User: The target is a DksA C4-type domain-containing protein: MSEPGILLTARALVLHDLAARGFDDAVTVSALEDAVAERQWWLDQWPDGAEHIAGLVAQDMQDRLTDSGVRWPRCTACDDLNDHELRIEPELGPDPHWVCERAGISVSRLGQLT

The starting binder is a nanobody, numbered sequentially along its chain: QVQLVESGGGMVQPGGSLRLSCAASGFTFSSYAMSWVRRAPGKGPEWVSTIGPDGSHTSYADSVKGRFTISRDNAKNTLYLQMNSLKPEDTALYYCTAARRPSGDRVYPRSTYWGQGTQVTVSS

Reply: Every structure and binding outcome here is predicted rather than measured.

User: The first round gives the binder asparagine in place of Ser31 and leucine in place of Pro109. Neither old residue has a steady target contact. Does binding go down?

Reply: No, it is predicted to go up, and this becomes the baseline. Leu109, in the CDR3 loop, rests against target Trp42 and Leu92, and its backbone hydrogen-bonds to target Arg39. Binder Arg106 also reaches Leu92, while Asn31 makes no lasting contact. Covering hydrophobic surface probably helps, though the two edits are not separated.

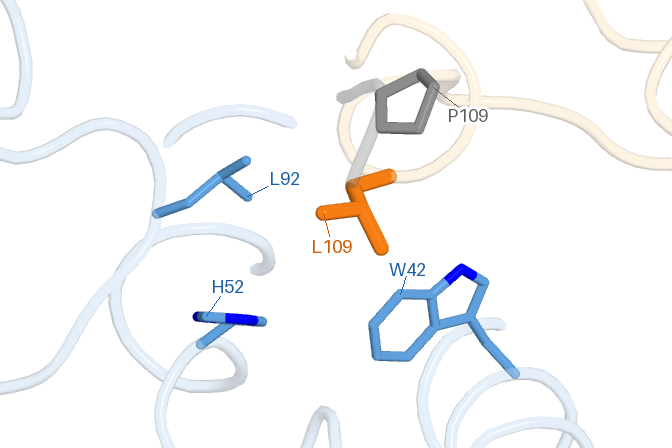
Leucine in place of Pro109, with the old side chain gray, the new one orange, and target Trp42, His52 and Leu92 blue. In every panel, a dashed line is a polar contact in that particular model; the description keeps to bonds found in a majority of the models.

User: Binder Arg101 contacts target Asp63, Thr66 and Glu85, Ser103 bonds to target Glu91, and Arg110 holds target Gln59 and Asp63. What is expected from threonine in place of Arg101 and tyrosine in place of both Ser103 and Arg110?

Reply: Probably much diminished binding. Both tyrosines hydrogen-bond to target Glu91, but Thr101 finds no steady partner. Losing both arginines' salt bridges to this acidic surface is the likely cost.

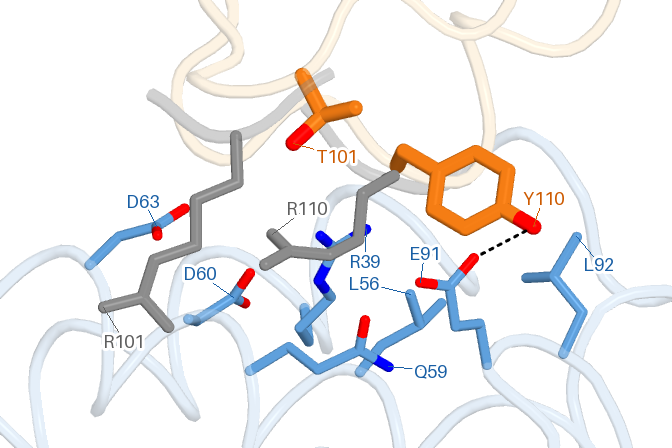
Tyrosine in place of Arg110 and threonine in place of Arg101, with target Gln59, Asp63 and Glu91.

User: How would binding shift with tyrosine in place of Arg110 and arginine in place of Thr112, which touches target Asp60 and hydrogen-bonds to Asp63?

Reply: It would likely weaken sharply. No reliable pose emerges, so the new contacts are unknown, but both edits remove a partner of target Asp63.

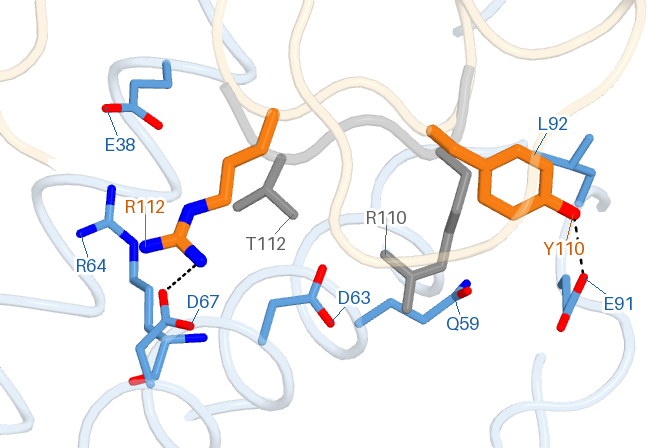
Arginine in place of Thr112 and tyrosine in place of Arg110, with target Glu38, Asp63 and Arg64.

User: Binder Leu109 covers target Trp42 and Leu92, and Tyr113 leans on target Arg64. Does glutamine in place of each make a weaker binder?

Reply: Yes, a far weaker one in the prediction, with no dependable placement. Polar glutamine may be a poor substitute where these larger nonpolar surfaces meet the target.

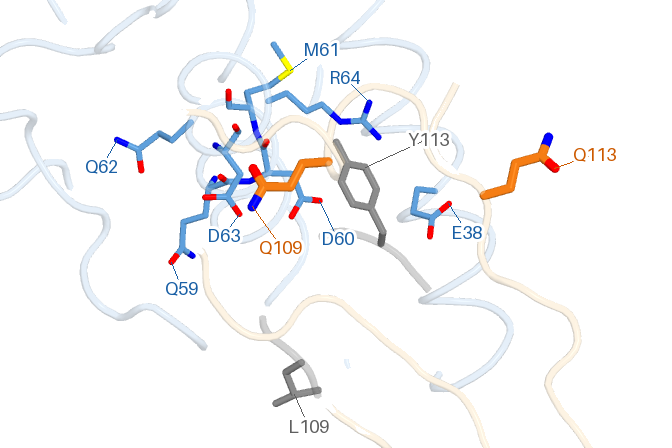
Glutamine in place of Leu109 and Tyr113, overlaid on the earlier pose, with target Asp60, Asp63 and Arg64.

User: With asparagine in place of Arg110 and threonine in place of Tyr113, the partners of target Asp63 and Arg64 respectively, does binding go down?

Reply: Yes, predicted binding drops steeply, and the pose is uncertain. Neutral asparagine cannot keep the salt bridge, which may be part of the cause.

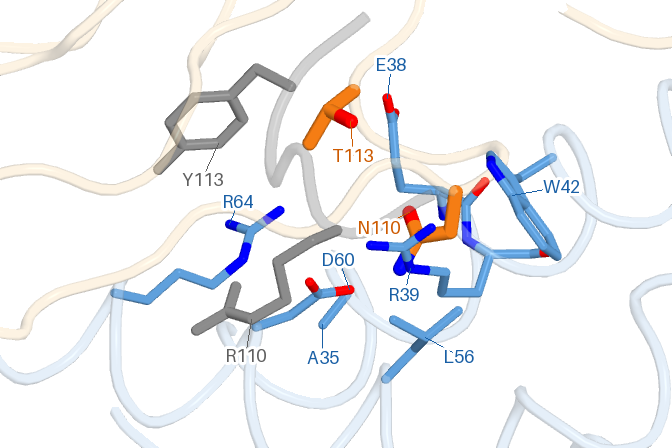
Asparagine in place of Arg110 and threonine in place of Tyr113, overlaid on the earlier pose, with target Leu56, Asp60 and Arg64.

User: What is expected from just tyrosine in place of Arg101, which pairs with target Asp63 and Glu85 and bonds to Thr66?

Reply: Probably diminished binding. Tyr101 only grazes Asp63. Binder Tyr113 gains a hydrogen bond to target Asp67, apparently too little to repay the lost charge pairing.

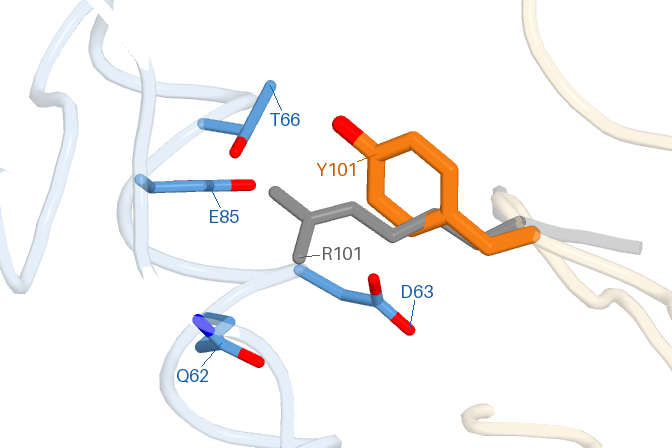
Tyrosine in place of Arg101, with target Gln62, Asp63, Thr66 and Glu85.

User: How would binding shift with aspartate in place of Leu109 and isoleucine in place of Arg110? The old pair touches target Trp42, Leu92, Gln59 and Asp63.

Reply: It would likely weaken greatly, with no convincing pose. Plausibly, the edits put charge against a hydrophobic patch while taking a positive partner away from an acid.

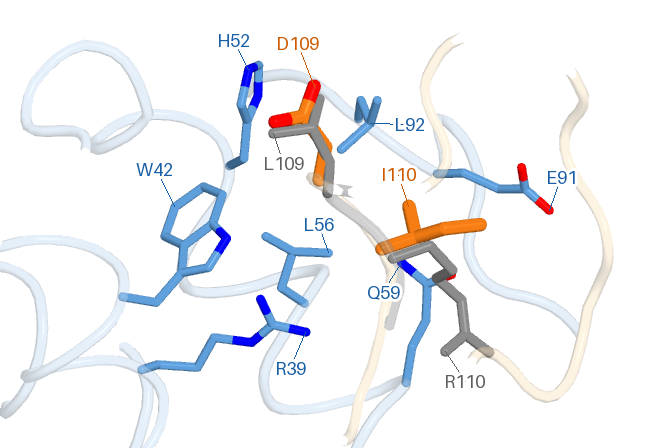
Isoleucine in place of Arg110 and aspartate in place of Leu109, with target Trp42, Gln59 and Leu92.

User: Does leucine in place of Val107, which has no steady target contact, make a weaker binder?

Reply: Not weaker; it is predicted to be stronger, and it becomes the baseline. Leu107 lies against target Glu91 and Leu92, while binder Arg106 leaves Leu92. The extra carbon probably lets it reach surface that valine misses.

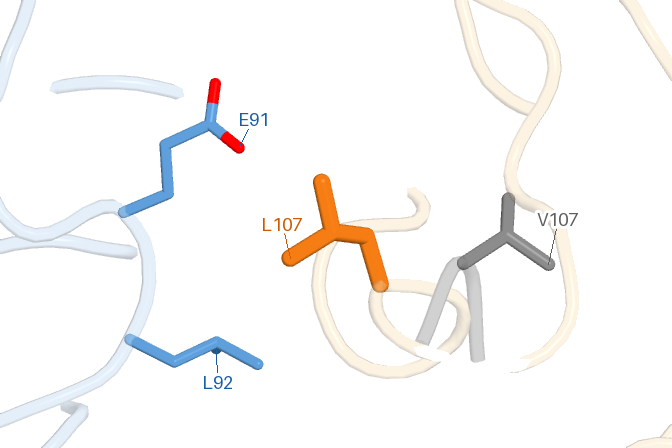
Leucine in place of Val107, with target Glu91 and Leu92.

User: In this baseline, binder Ser103 has no stable contact. With tyrosine in place of Ser103, does binding go down?

Reply: Yes, it is predicted to go down. The tyrosine settles against target Glu91, and that added contact does not explain the loss.

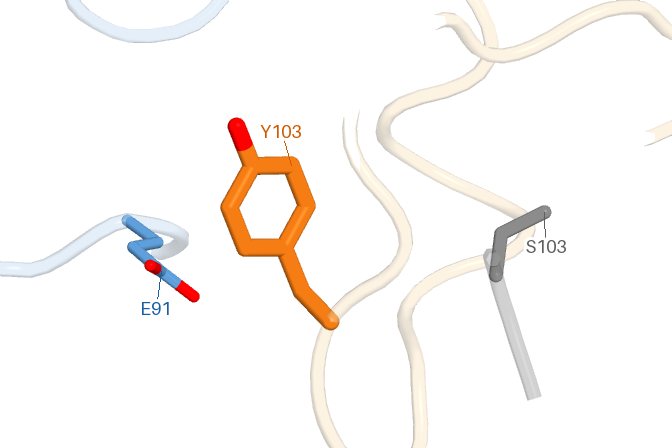
Tyrosine in place of Ser103, with the old binder overlaid on the new pose beside target Glu91.

User: What is expected from aspartate in place of Tyr32, tyrosine in place of Leu107 and asparagine in place of Ser111? Tyr32, in CDR1, bonds to target Asp67, Leu107 touches target Glu91 and Leu92, and Ser111's backbone bonds to target Arg39.

Reply: Probably greatly diminished binding, without a trustworthy pose. Asp32 might repel target Asp67, though either bulkier replacement could also interfere.

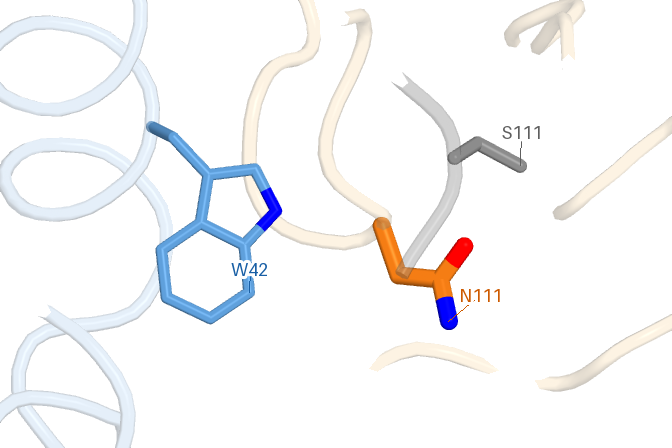
Asparagine in place of Ser111, overlaid on the earlier pose, with target Trp42.

User: Binder Tyr32 and Arg100 both hold target Asp67, while Tyr113 brushes target Arg64 and Asp67. How would binding shift with phenylalanine in place of Tyr32 and lysine in place of both Arg100 and Tyr113?

Reply: It would likely weaken severely, leaving the pose unresolved. Phenylalanine lacks the hydroxyl, and lysine lacks arginine's broad hydrogen-bonding group, so keeping a ring and a charge may not satisfy Asp67. Lys113 could also contribute.

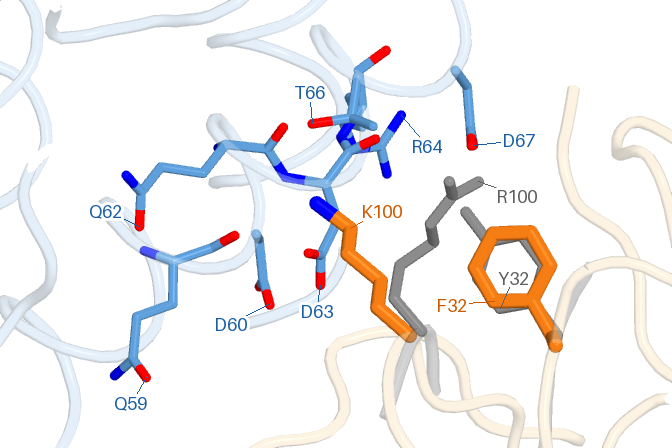
Lysine in place of Arg100 and phenylalanine in place of Tyr32, overlaid on the earlier pose, with target Asp63 and Asp67.

User: At those same partners of target Asp67, do valine in place of Tyr32 and asparagine in place of Arg100 make a weaker binder?

Reply: Yes, much weaker by prediction, and it cannot be placed reliably. Removing both the hydrogen bond and the salt bridge to Asp67 is a likely cause.

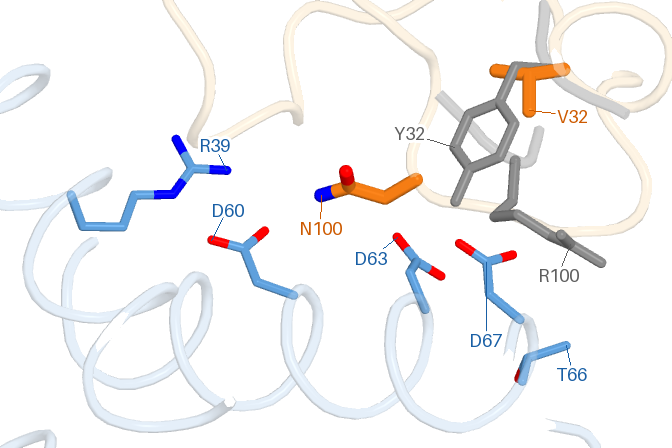
Asparagine in place of Arg100 and valine in place of Tyr32, overlaid on the earlier pose, with target Asp63, Thr66 and Asp67.

User: Binder Asp105 has no steady contact, and Ser111 bonds to target Arg39 through its backbone. With glutamate in place of Asp105 and alanine in place of Ser111, does binding go down?

Reply: No, predicted binding goes up, and both edits join the baseline. Ala111 keeps the backbone bond, which needs no hydroxyl. Glu105 has no regular partner, and binder Arg110 loses its hydrogen bond to target Gln59, so the contacts leave the gain unexplained.

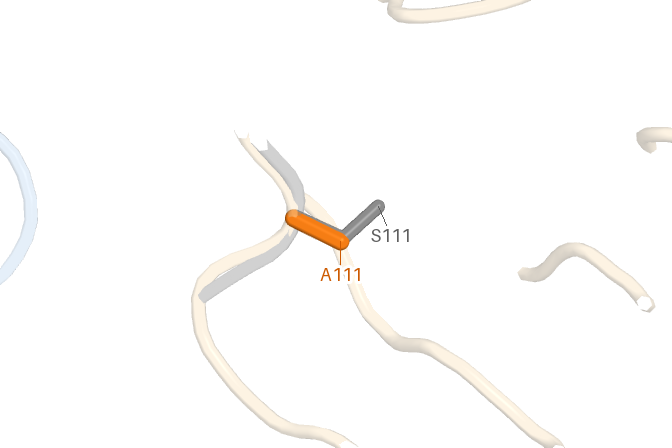
Alanine in place of Ser111, with no target residue close enough to draw.

User: What is expected from threonine in place of Tyr32, lysine in place of Arg101 and aspartate in place of Ala111? Tyr32 holds target Asp67, Arg101 now only skims target Gln59, and Ala111 bonds to target Arg39.

Reply: Probably far poorer binding, with no settled pose. Threonine may be too short to reach Asp67, and Asp111 adds negative charge toward a largely acidic site.

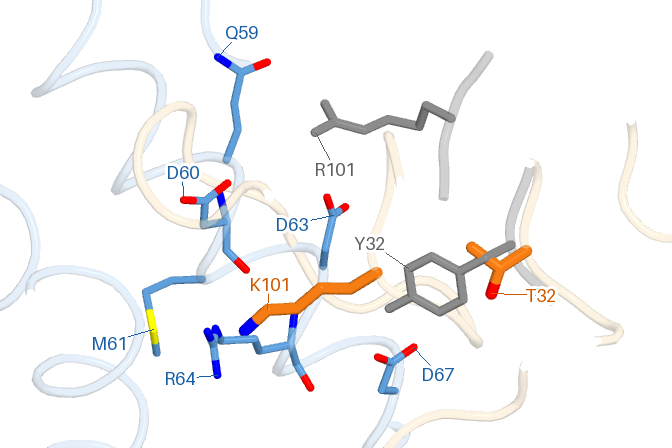
Lysine in place of Arg101 and threonine in place of Tyr32, overlaid on the earlier pose, with target Gln59, Asp63 and Asp67.

User: How would binding shift with lysine in place of Thr112, which sits against target Asp60 and hydrogen-bonds to Asp63?

Reply: It would likely weaken. Lys112 gains a salt bridge to target Glu38, but loses the Asp63 hydrogen bond and approaches the target's positive Arg64. A small polar side chain seems to suit these mixed charges better.

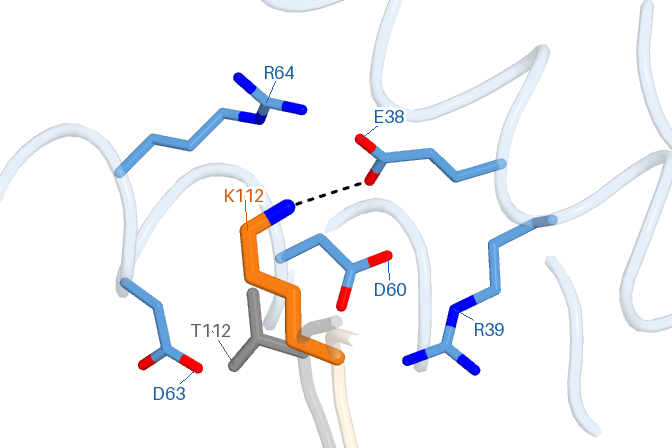
Lysine in place of Thr112, with target Glu38, Asp60, Asp63 and Arg64.

User: Binder Arg100 pairs with target Asp67, Arg110 currently with target Glu91, and Ala111 bonds to target Arg39. Do asparagine in place of Arg100 and Arg110, and arginine in place of Ala111, make a weaker binder?

Reply: Yes, the prediction is far weaker, with no credible pose. A new arginine at 111 apparently cannot make up for two lost salt bridges, and may itself be too bulky.

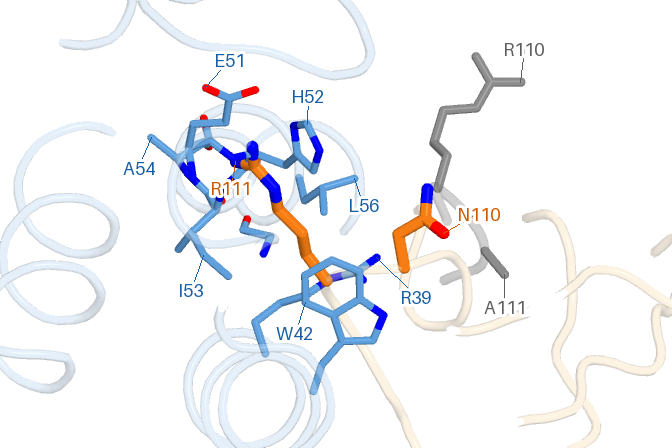
Asparagine in place of Arg110 and arginine in place of Ala111, overlaid on the earlier pose, with target Arg39, Trp42 and Leu56.

User: Take lysine in place of Arg100, proline in place of Arg110 and valine in place of Thr112, which engage target Asp67, Glu91 and Asp63 respectively. Does binding go down?

Reply: Yes, modelled binding falls a long way, and the placement is doubtful. Valine lacks threonine's hydroxyl, and proline removes a charge and may distort the loop, but no single edit can be blamed.

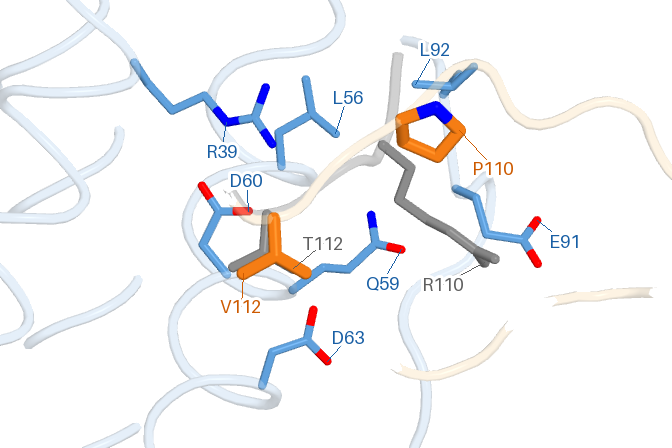
Proline in place of Arg110 and valine in place of Thr112, overlaid on the earlier pose, with target Asp60, Asp63 and Glu91.

User: What is expected from phenylalanine in place of both Pro102 and Tyr108, with tyrosine in place of Ser103? None currently has a steady target contact.

Reply: Probably improved binding, and all three enter the baseline. Tyr103 hydrogen-bonds to target Glu91, and binder Arg110 regains its bonds to target Gln59 and Asp63, although Arg101 nears the like-charged target Arg87. Neither phenylalanine makes a lasting contact. Since Tyr103 alone is unfavorable on an earlier baseline, the surrounding edits may reshape the loop to accommodate it.

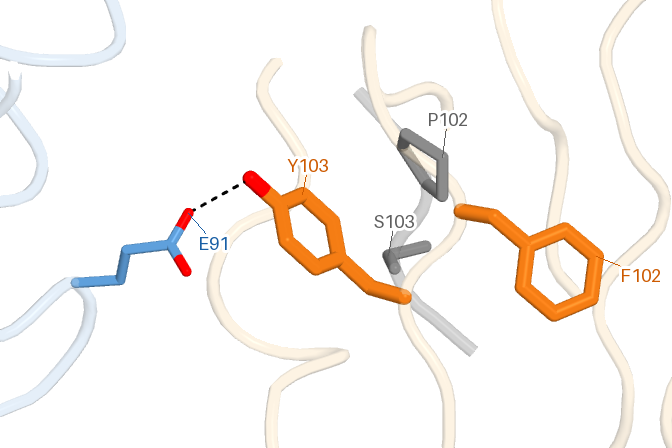
Tyrosine in place of Ser103 and phenylalanine in place of Pro102, with target Glu91.

User: How would binding shift with threonine in place of Arg100, which lies against target Asp63 and forms a salt bridge with Asp67?

Reply: It would likely weaken greatly. Thr100 still touches Asp63, but the salt bridge disappears, as does binder Tyr103's bond to target Glu91. This lone edit points to the Asp67 pairing as a major anchor.

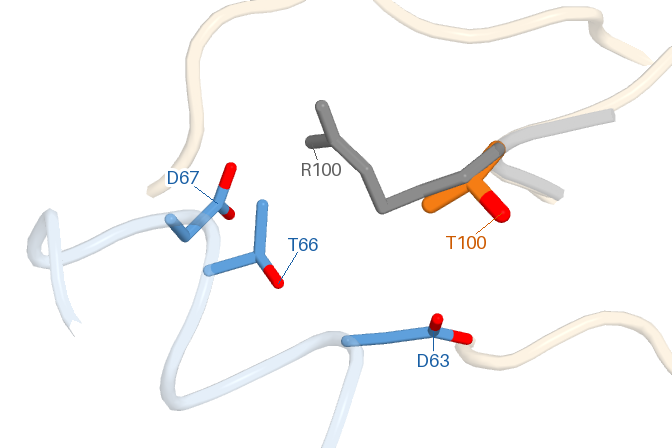
Threonine in place of Arg100, with target Asp63, Thr66 and Asp67.

User: Which design comes out best?

Reply: The one carrying Asn31, Phe102, Tyr103, Glu105, Leu107, Phe108, Leu109 and Ala111. It has a confidently modelled interface and is predicted to bind far better than the start: QVQLVESGGGMVQPGGSLRLSCAASGFTFSNYAMSWVRRAPGKGPEWVSTIGPDGSHTSYADSVKGRFTISRDNAKNTLYLQMNSLKPEDTALYYCTAARRFYGERLFLRATYWGQGTQVTVSS

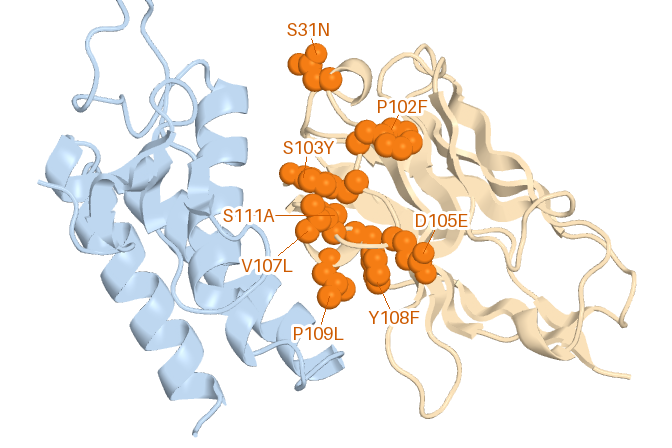
The whole final complex, with the target pale blue, the binder pale orange and side chains that differ from the start as orange spheres.

User: What does this target want from a binder?

Reply: The predictions favor positive charges and hydrogen-bond donors facing target Asp63, Asp67 and Glu91. On the binder, single edits support arginine at 100 most strongly, then arginine at 101 and the small hydroxyl-bearing Thr112. Tyr32 and Arg110 also look important, although they only change alongside other residues.

They also favor hydrophobic cover for target Trp42 and Leu92, supplied by binder Leu107 and Leu109. The binder's framework residues Arg39, Pro45, Tyr95 and Trp114, never edited, lie against the target's cluster of Trp41, Trp42 and Trp46. Binder position 111 bonds through its backbone and seems best kept small, while Tyr103 is favored only in combination.

The predictions argue against removing the partners of the target's acids, putting polar or charged side chains at binder position 109, or placing a long positive one at 112, near target Arg64.